The target is a DUF4398 domain-containing protein from a Bacteroidales bacterium.

Target sequence: MKRFILMITFVIIASTAASAQDDYAKRKAEGYIREAESYQSKADSYRREAQSYLNDAARYLREMEYYKDRNDLGRAQTQQKYADQAFENCRTKLRYAAEYEDKAAQYLRWAADALRK

Starting minibinder: MDRDSLRDRIRRLFASGDPADLSRAFAVLKEAVANFDQIPTRELIGALDAYLAFQDRLRRRRRR

The predicted pose of the binder on its target:
């Protein structure tokens, strides 16, 4: 699910719950919305870690090009290795973020279901 | 407008097998860094999968 669409979905469901006349359905949906917000916050934290690793990889690739231009192939290979390690770490954090995004989406679906009653 | 995913762009760059295509992959990487907050998580994962798969292929070729 695209990040922009997820944000719009949060707003629509929260607004629908806020205007609901059935107090039981409203409270149930608001509980699910709070859970979704918690999981999304965890996903955002993992995305920030991944962003840091992606920035590291970009720096290592710049250093690799610098040494390659100077014909220092040993140091260029070392920088490439560091970039690949940073890319792997970035991917690991993004996979955690995706897992938490999936949980946030599930709780939003439960909130929507609670409001349809 | 260009609606290709980052994964597909990286795969096309490495499909040629030309080592000079790393410079073009760096341009795609720079775009991802600059626009990180706007890119879906799974699109970033797909791009990284494509890049790391290519690097694994290069490492295996060097170990013959």
């Amino acid at each position: 699910m695209k990040r922009f669409i997820l944000m719009i979905t949060f707003v629509i469901i929260a607004s629908t719950a806020a205007s609901a006349q059935d107090d039981y359905a409203k409270r149930k949906a608001e509980g699910y919305i709070r859970e979704a917000e918690s999981y999304q916050s965890k996903a955002d934290s993992y995305r920030r870690e991944a962003q840091s690793y992606l920035n590291d990889a970009a720096r290592y690739l710049r250093e690799m090009e610098y040494y390659k231009d100077r014909n220092d192939l040993g140091r260029a290979q070392t920088q490439q290795k560091y970039a690949d390690q940073a890319f792997e770490n970035c991917r690991t954090k993004l996979r955690y973020a995706a897992e938490y995004e999936d949980k946030a989406a599930q709780y939003l679906r439960w909130a929507a279901d609670a409001l349809r009653k | 407008m260009d609606r290709d995913s980052l994964r597909d762009r990286i795969r096309r760059l490495f499909a040629s097998g030309d080592p000079a295509d790393l410079s073009r992959a760096f341009a795609v990487l720079k775009e991802a860094v600059a626009n990180f907050d706007q890119i879906p998580t799974r699109e970033l994962i797909g791009a990284l999968d494509a890049y790391l798969a290519f690097q694994d292929r290069l490492r295996r070729r060097r170990r013959r």

All structures and binding effects here are computed rather than measured.

## Round 1

In the binder's second helix, V33 touches target L54 and D37 makes a backbone hydrogen bond to target R3; in its third, Q55 grazes target Q80 and D84. Where does V33A+D37G+Q55R land relative to the starting design?

Result: Above it in predicted binding, so it becomes the template, the best design so far and the base for further changes. A33 still touches target L54, G37 only brushes target R47, and R55 forms a salt bridge with target D84. That charge pairing may help, though no change is tested alone.

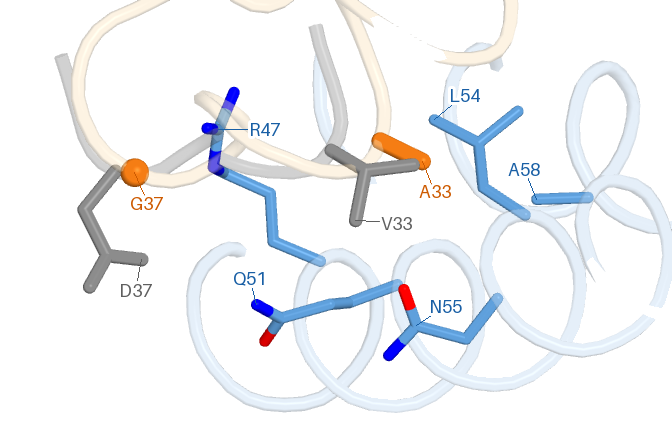
V33A+D37G near target R47, Q51 and L54, with old side chains gray, new ones orange and target residues blue. The close-ups each come from a single predicted structure, whose polar contacts are dashed; only those that persist from model to model count as bonds in the text.

## Round 2

Binder F26 meets target L61, M64 and Q80; L52 lies against target F87, E88 and R91; R55 pairs with target D84. Does F26I+L52M+R55Q hold on more tightly?

Result: Seemingly not; its predicted grip loosens. M52 keeps leucine's partners, but I26 reaches only target L61, and Q55 trades the salt bridge for a hydrogen bond to target Q80. Either loss could contribute.

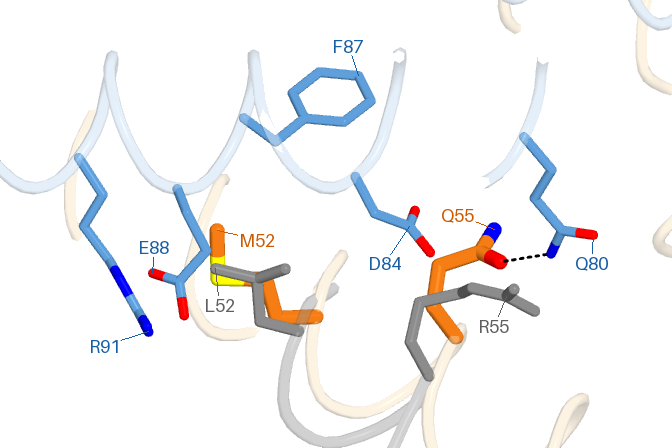
L52M+R55Q beside target Q80, D84, F87, E88 and R91.

## Round 3

Binder A33 touches target L54, while third-helix R42 and R59 pair with target D102 and D84. After A33V+R42Q+R59Y, does the binder bind more or less avidly?

Result: Far less avidly, by prediction. V33 retains its contact, but neutral Q42 and Y59 give up both salt bridges, suggesting that these target acids favor positive partners.

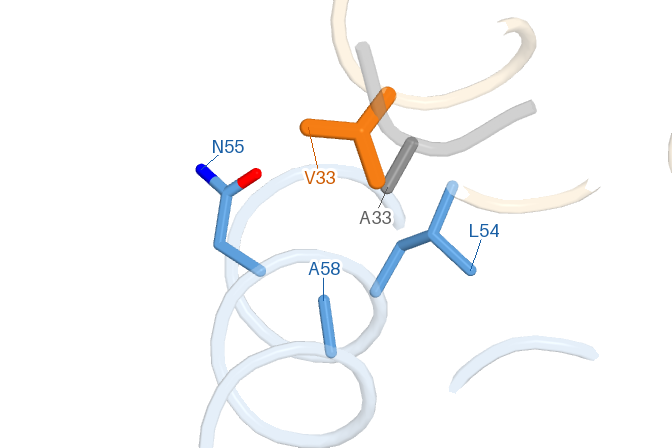
A33V beside target L54, N55 and A58.

## Round 4

Binder L29 rests on target F87, A33 on target L54, and I45 on target L94 and R95. Does L29P+A33E+I45V damage the interface?

Result: Yes, predicted binding suffers greatly. The binder shifts, P29 loses contact and E33 meets target Q51, while V45 keeps its partners. Proline probably distorts the second helix, and glutamate may suit the nonpolar surface poorly.

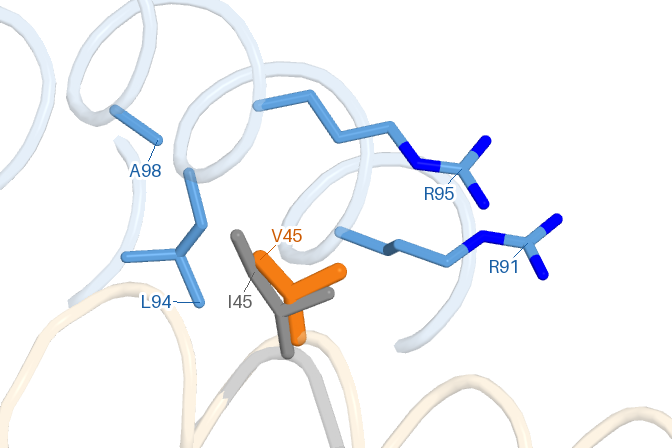
I45V beside target R91, L94, R95 and A98.

## Round 5

Binder K30 pairs with target E65, L48 nestles against target F87, C90 and R91, and D49 bridges target R91 and R95. Does K30H+L48A+D49L leave binding unchanged?

Result: No, computed binding drops sharply. The variant cannot be placed reliably, so its contacts are unknown. Alanine plausibly leaves a cavity, and leucine cannot supply aspartate's charge.

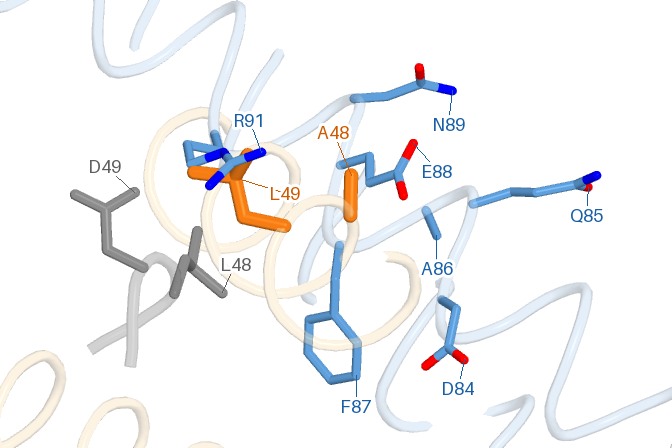
L48A+D49L overlaid on the template's pose, near target F87, E88 and R91.

## Round 6

Binder M1 has no lasting contact, F36 covers target R47, A50, Q51, L54 and L94, and I45 meets target L94 and R95. Where does M1D+F36I+I45D land relative to the template?

Result: Far below it in predicted binding, with no dependable bound structure. Losing the broad aromatic ring and putting a charge against target L94 are both possible causes.

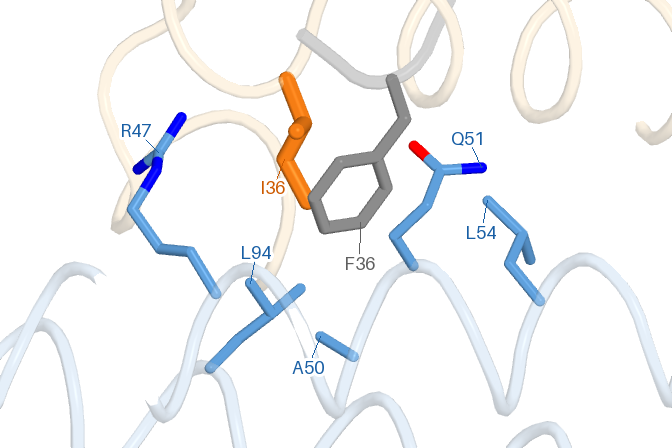
F36I beside target R47, A50, Q51, L54 and L94.

## Round 7

Binder F26 contacts target L61, M64 and Q80, loop residue P40 skims target R47, and L44 touches target L94. Does F26M+P40E+L44Q hold on more tightly?

Result: Seemingly not; its modelled grip loosens greatly. E40 gains hydrogen bonds to the backbone of target K2 and R3, but M26 loses target Q80 and polar Q44 hardly reaches target L94. Lost packing may outweigh the new bonds.

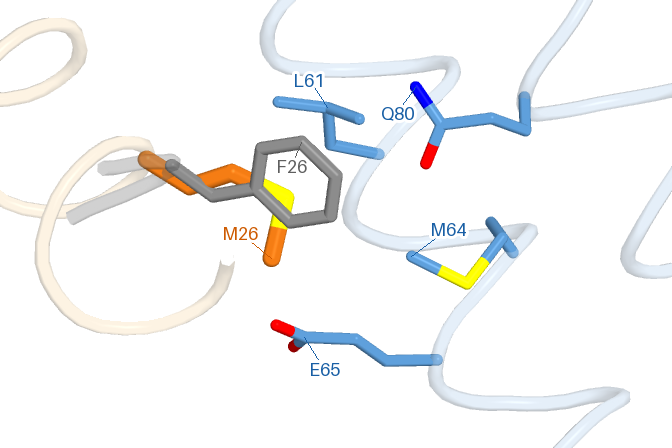
F26M beside target L61, M64, E65 and Q80.

## Round 8

Binder F14 and R57, in the first and third helices, lack steady target contacts, while F26 meets target L61, M64 and Q80. After F14R+F26R+R57E, is binding more or less avid?

Result: More avid, the prediction suggests, and this variant becomes the template. R26 lies along target L61 and Q80, while R14 and E57 stay off the interface. The contacts do not explain the gain.

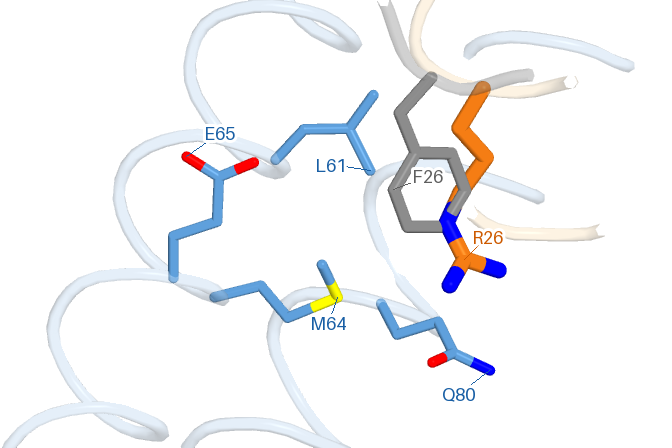
F26R beside target L61, M64, E65 and Q80.

## Round 9

Binder A33 touches target L54, D49 pairs with target R91 and R95, and R55 now bridges target D84 and E88. Does A33V+D49G+R55L harm the interface?

Result: Yes, binding is expected to suffer badly. V33 keeps its contact, but G49 and L55 form no salt bridges. Lost charge pairing is a likely cause, and glycine may also destabilize the third helix.

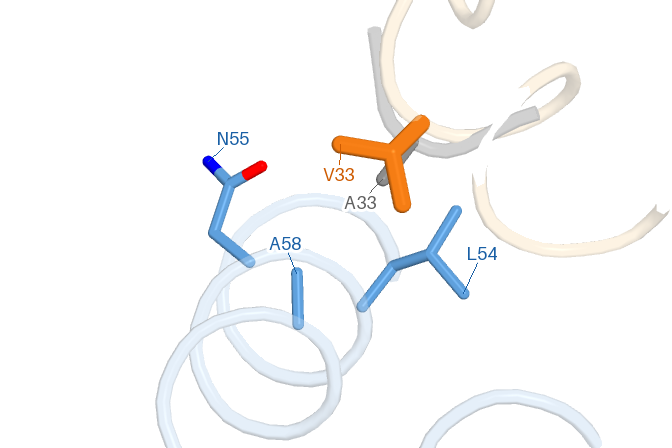
A33V near target L54, N55 and A58.

## Round 10

Binder A32 grazes target L54; T41 hydrogen-bonds to target R47 and E101; L52 lies against target E88 and R91. Does A32N+T41Q+L52Q leave binding unchanged?

Result: No, predicted binding falls steeply. N32 stays marginal and Q52 loses most of its contact. Q41 keeps the hydrogen bonds, yet binder F36 and I39 lose their backbone bonds to target R47, and binder R42 loses its salt bridge. Perhaps the longer Q41 displaces its neighbors.

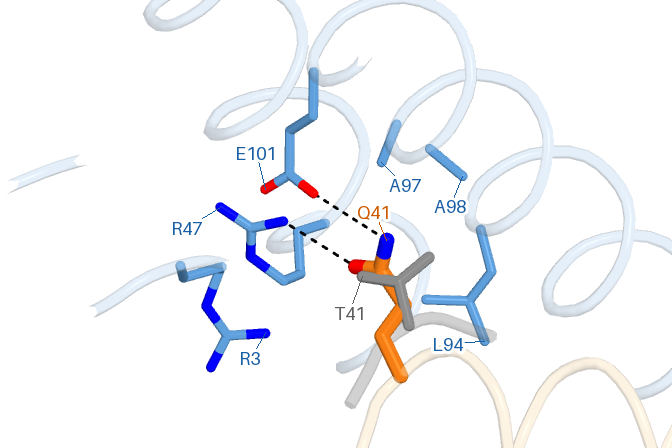
T41Q beside target R47, L94, A98 and E101.

## Round 11

Binder L29 touches target F87, R42 pairs with target D102, and L52 meets target E88 and R91. Where does L29N+R42Y+L52W land relative to the template?

Result: Far below it in computed binding. N29 stays against target F87 and W52 adds target D84 and F87, but Y42 disengages. The extra contact apparently cannot offset a lost salt bridge and a polar group beside the target's ring.

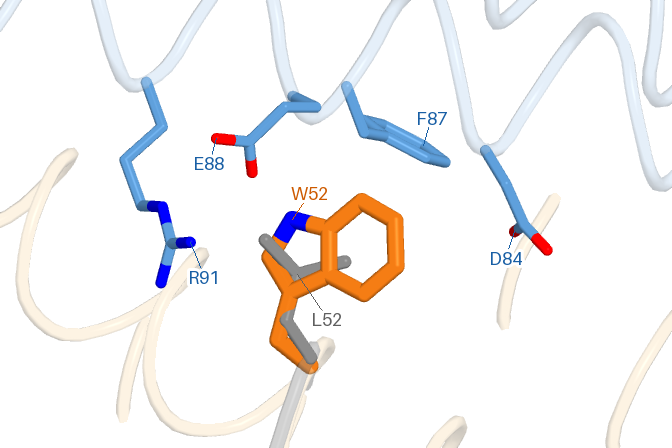
L52W beside target D84, F87, E88 and R91.

## Round 12

Binder F36 covers target R47, A50, Q51 and L54; I45 meets target L94 and R95; R55 bridges target D84 and E88. Does F36Y+I45A+R55Q hold on more tightly?

Result: Seemingly not; its predicted grip loosens. Y36 preserves the ring's packing and adds hydrogen bonds to the target backbone. However, A45 scarcely reaches target L94, and Q55 replaces the salt bridges with a hydrogen bond to target D84. These losses probably dominate.

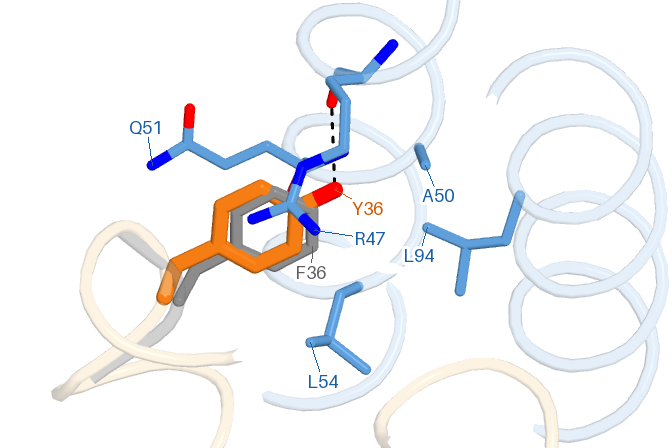
F36Y beside target R47, A50, Q51 and L54.

## Round 13

Binder A32 and P40 lightly touch target L54 and R47, respectively, and L48 fits against target F87, C90 and R91. After A32I+P40A+L48V, is binding more or less avid?

Result: Much less avid, as modelled. I32 presses on target L54, A40 remains peripheral, and V48 no longer reaches target C90. Valine may be too short here, and it favors helices less than leucine does.

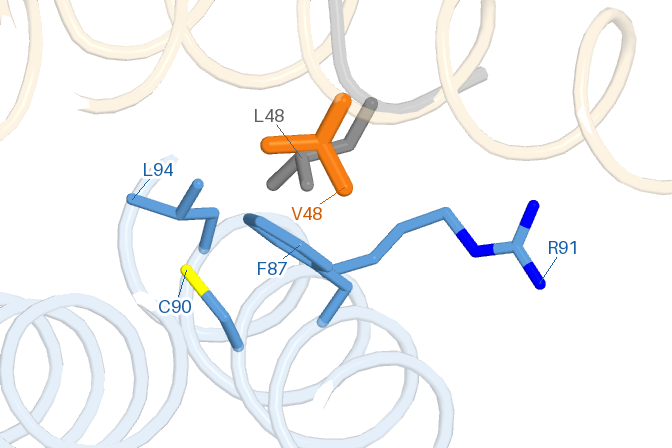
L48V beside target F87, C90, R91 and L94.

## Round 14

Binder F36 spans the target patch from R47 to L54, P40 skims target R47, and L52 contacts target E88 and R91. Does F36H+P40F+L52P damage the interface?

Result: Yes, predicted binding suffers severely, and no trustworthy complex emerges. Proline likely disrupts the third helix, while histidine offers a smaller, more polar ring than phenylalanine.

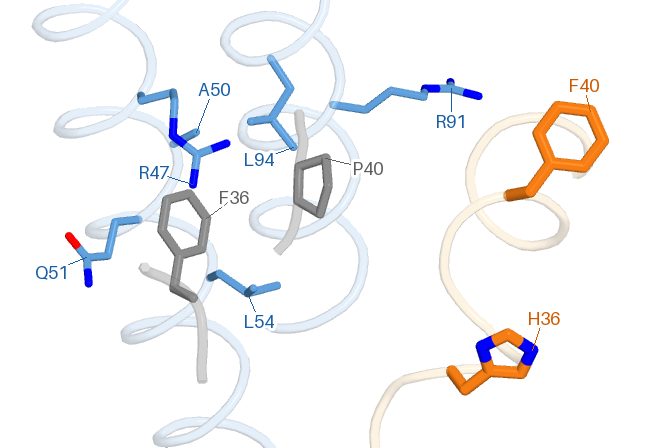
F36H+P40F overlaid on the template's pose, near target R47, Q51, L54 and L94.

## Round 15

Binder R26 meets target L61 and Q80, P40 brushes target R47, and Y51 hydrogen-bonds to target D84 while leaning on target F87. Does R26A+P40A+Y51W leave binding unchanged?

Result: No, computed binding goes far down. A26 hardly reaches target L61, A40 stays marginal, and W51 keeps both partners without the hydrogen bond. The long arginine and the tyrosine hydroxyl may both matter.

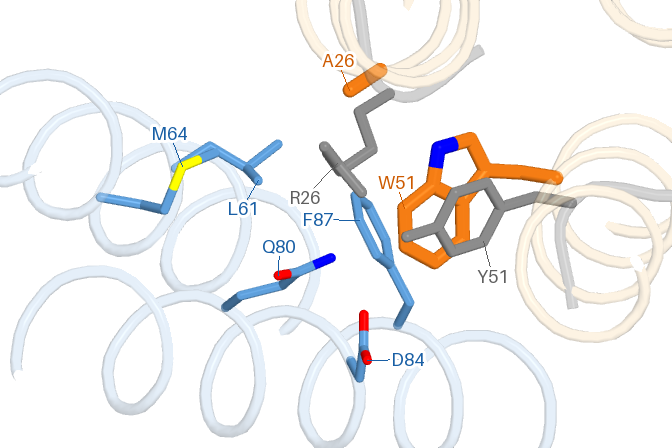
R26A+Y51W beside target L61, Q80, D84 and F87.

## Round 16

Along the binder's third helix, L44 touches target L94, L48 meets target F87, C90 and R91, and R55 bridges target D84 and E88. Where does L44I+L48A+R55Q land relative to the template?

Result: Far below it in predicted binding, and its placement is uncertain. As in rounds 5 and 13, shrinking L48 is a suspect, though other changes always accompany it.

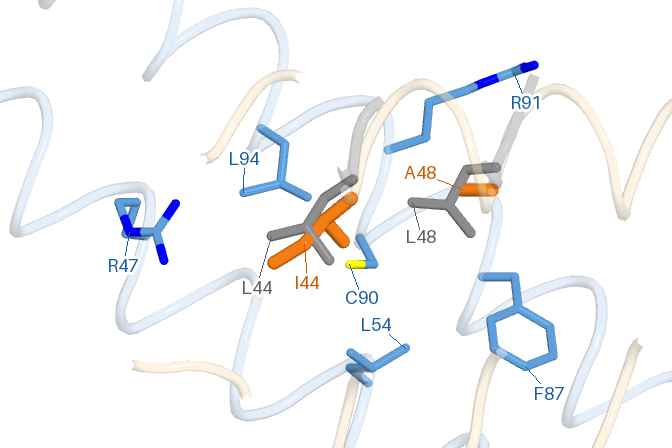
L44I+L48A beside target F87, C90, R91 and L94.

## Round 17

Binder D8 and I10, in the first helix, make no lasting target contact, while R26 lies along target L61 and Q80. Does D8E+I10V+R26K hold on more tightly?

Result: Seemingly not; its modelled grip loosens. K26 touches target L61 and hydrogen-bonds to target Q80, while E8 and V10 remain off the interface. These contacts leave the decline unexplained.

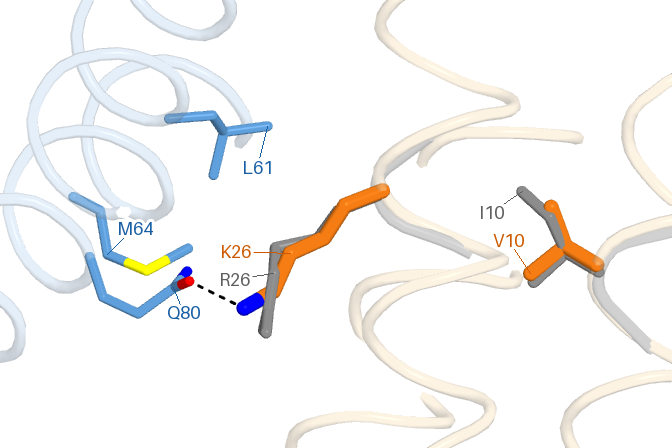
I10V+R26K with target L61, M64 and Q80.

## What the predictions favor

The best design is the round 8 template, carrying V33A+D37G+Q55R and F14R+F26R+R57E. It is predicted to bind far better than the start.

Final sequence: MDRDSLRDRIRRLRASGDPADLSRARAVLKEAAANFGQIPTRELIGALDAYLAFRDELRRRRRR

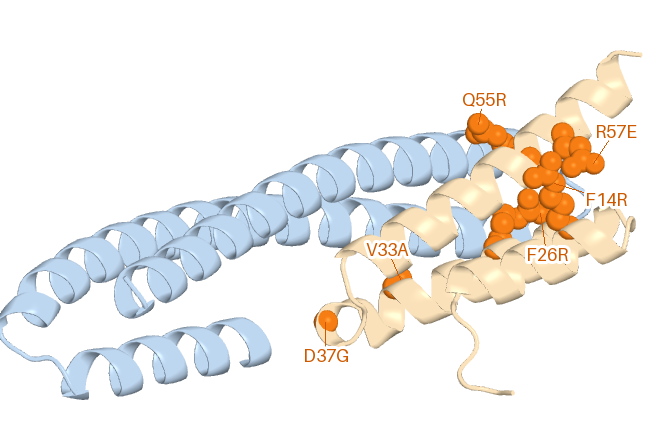
The final complex, with the target pale blue, the binder pale orange and side chains that differ from the start as orange spheres.

Because changes come in groups, preferences at single positions are inferences. The predictions favor a hydrophobic center: binder L29, L44, I45, L48 and L52 against the target stretch from F87 to R95, with aromatic F36 and small A33 beside target L54. A long binder side chain at 26, arginine in the best design, reaches target L61 and Q80.

Around this center, they favor complementary charges: binder R42 for target D102, D49 for target R91 and R95, R55 for target D84 and E88, and R59 for target D84. Compact binder T41 supplies hydrogen bonds to target R47 and E101, as binder Y51 does to target D84.

They disfavor removing those charges, shortening binder I45 or L48, making the central leucines polar, and putting proline in the contacting helices.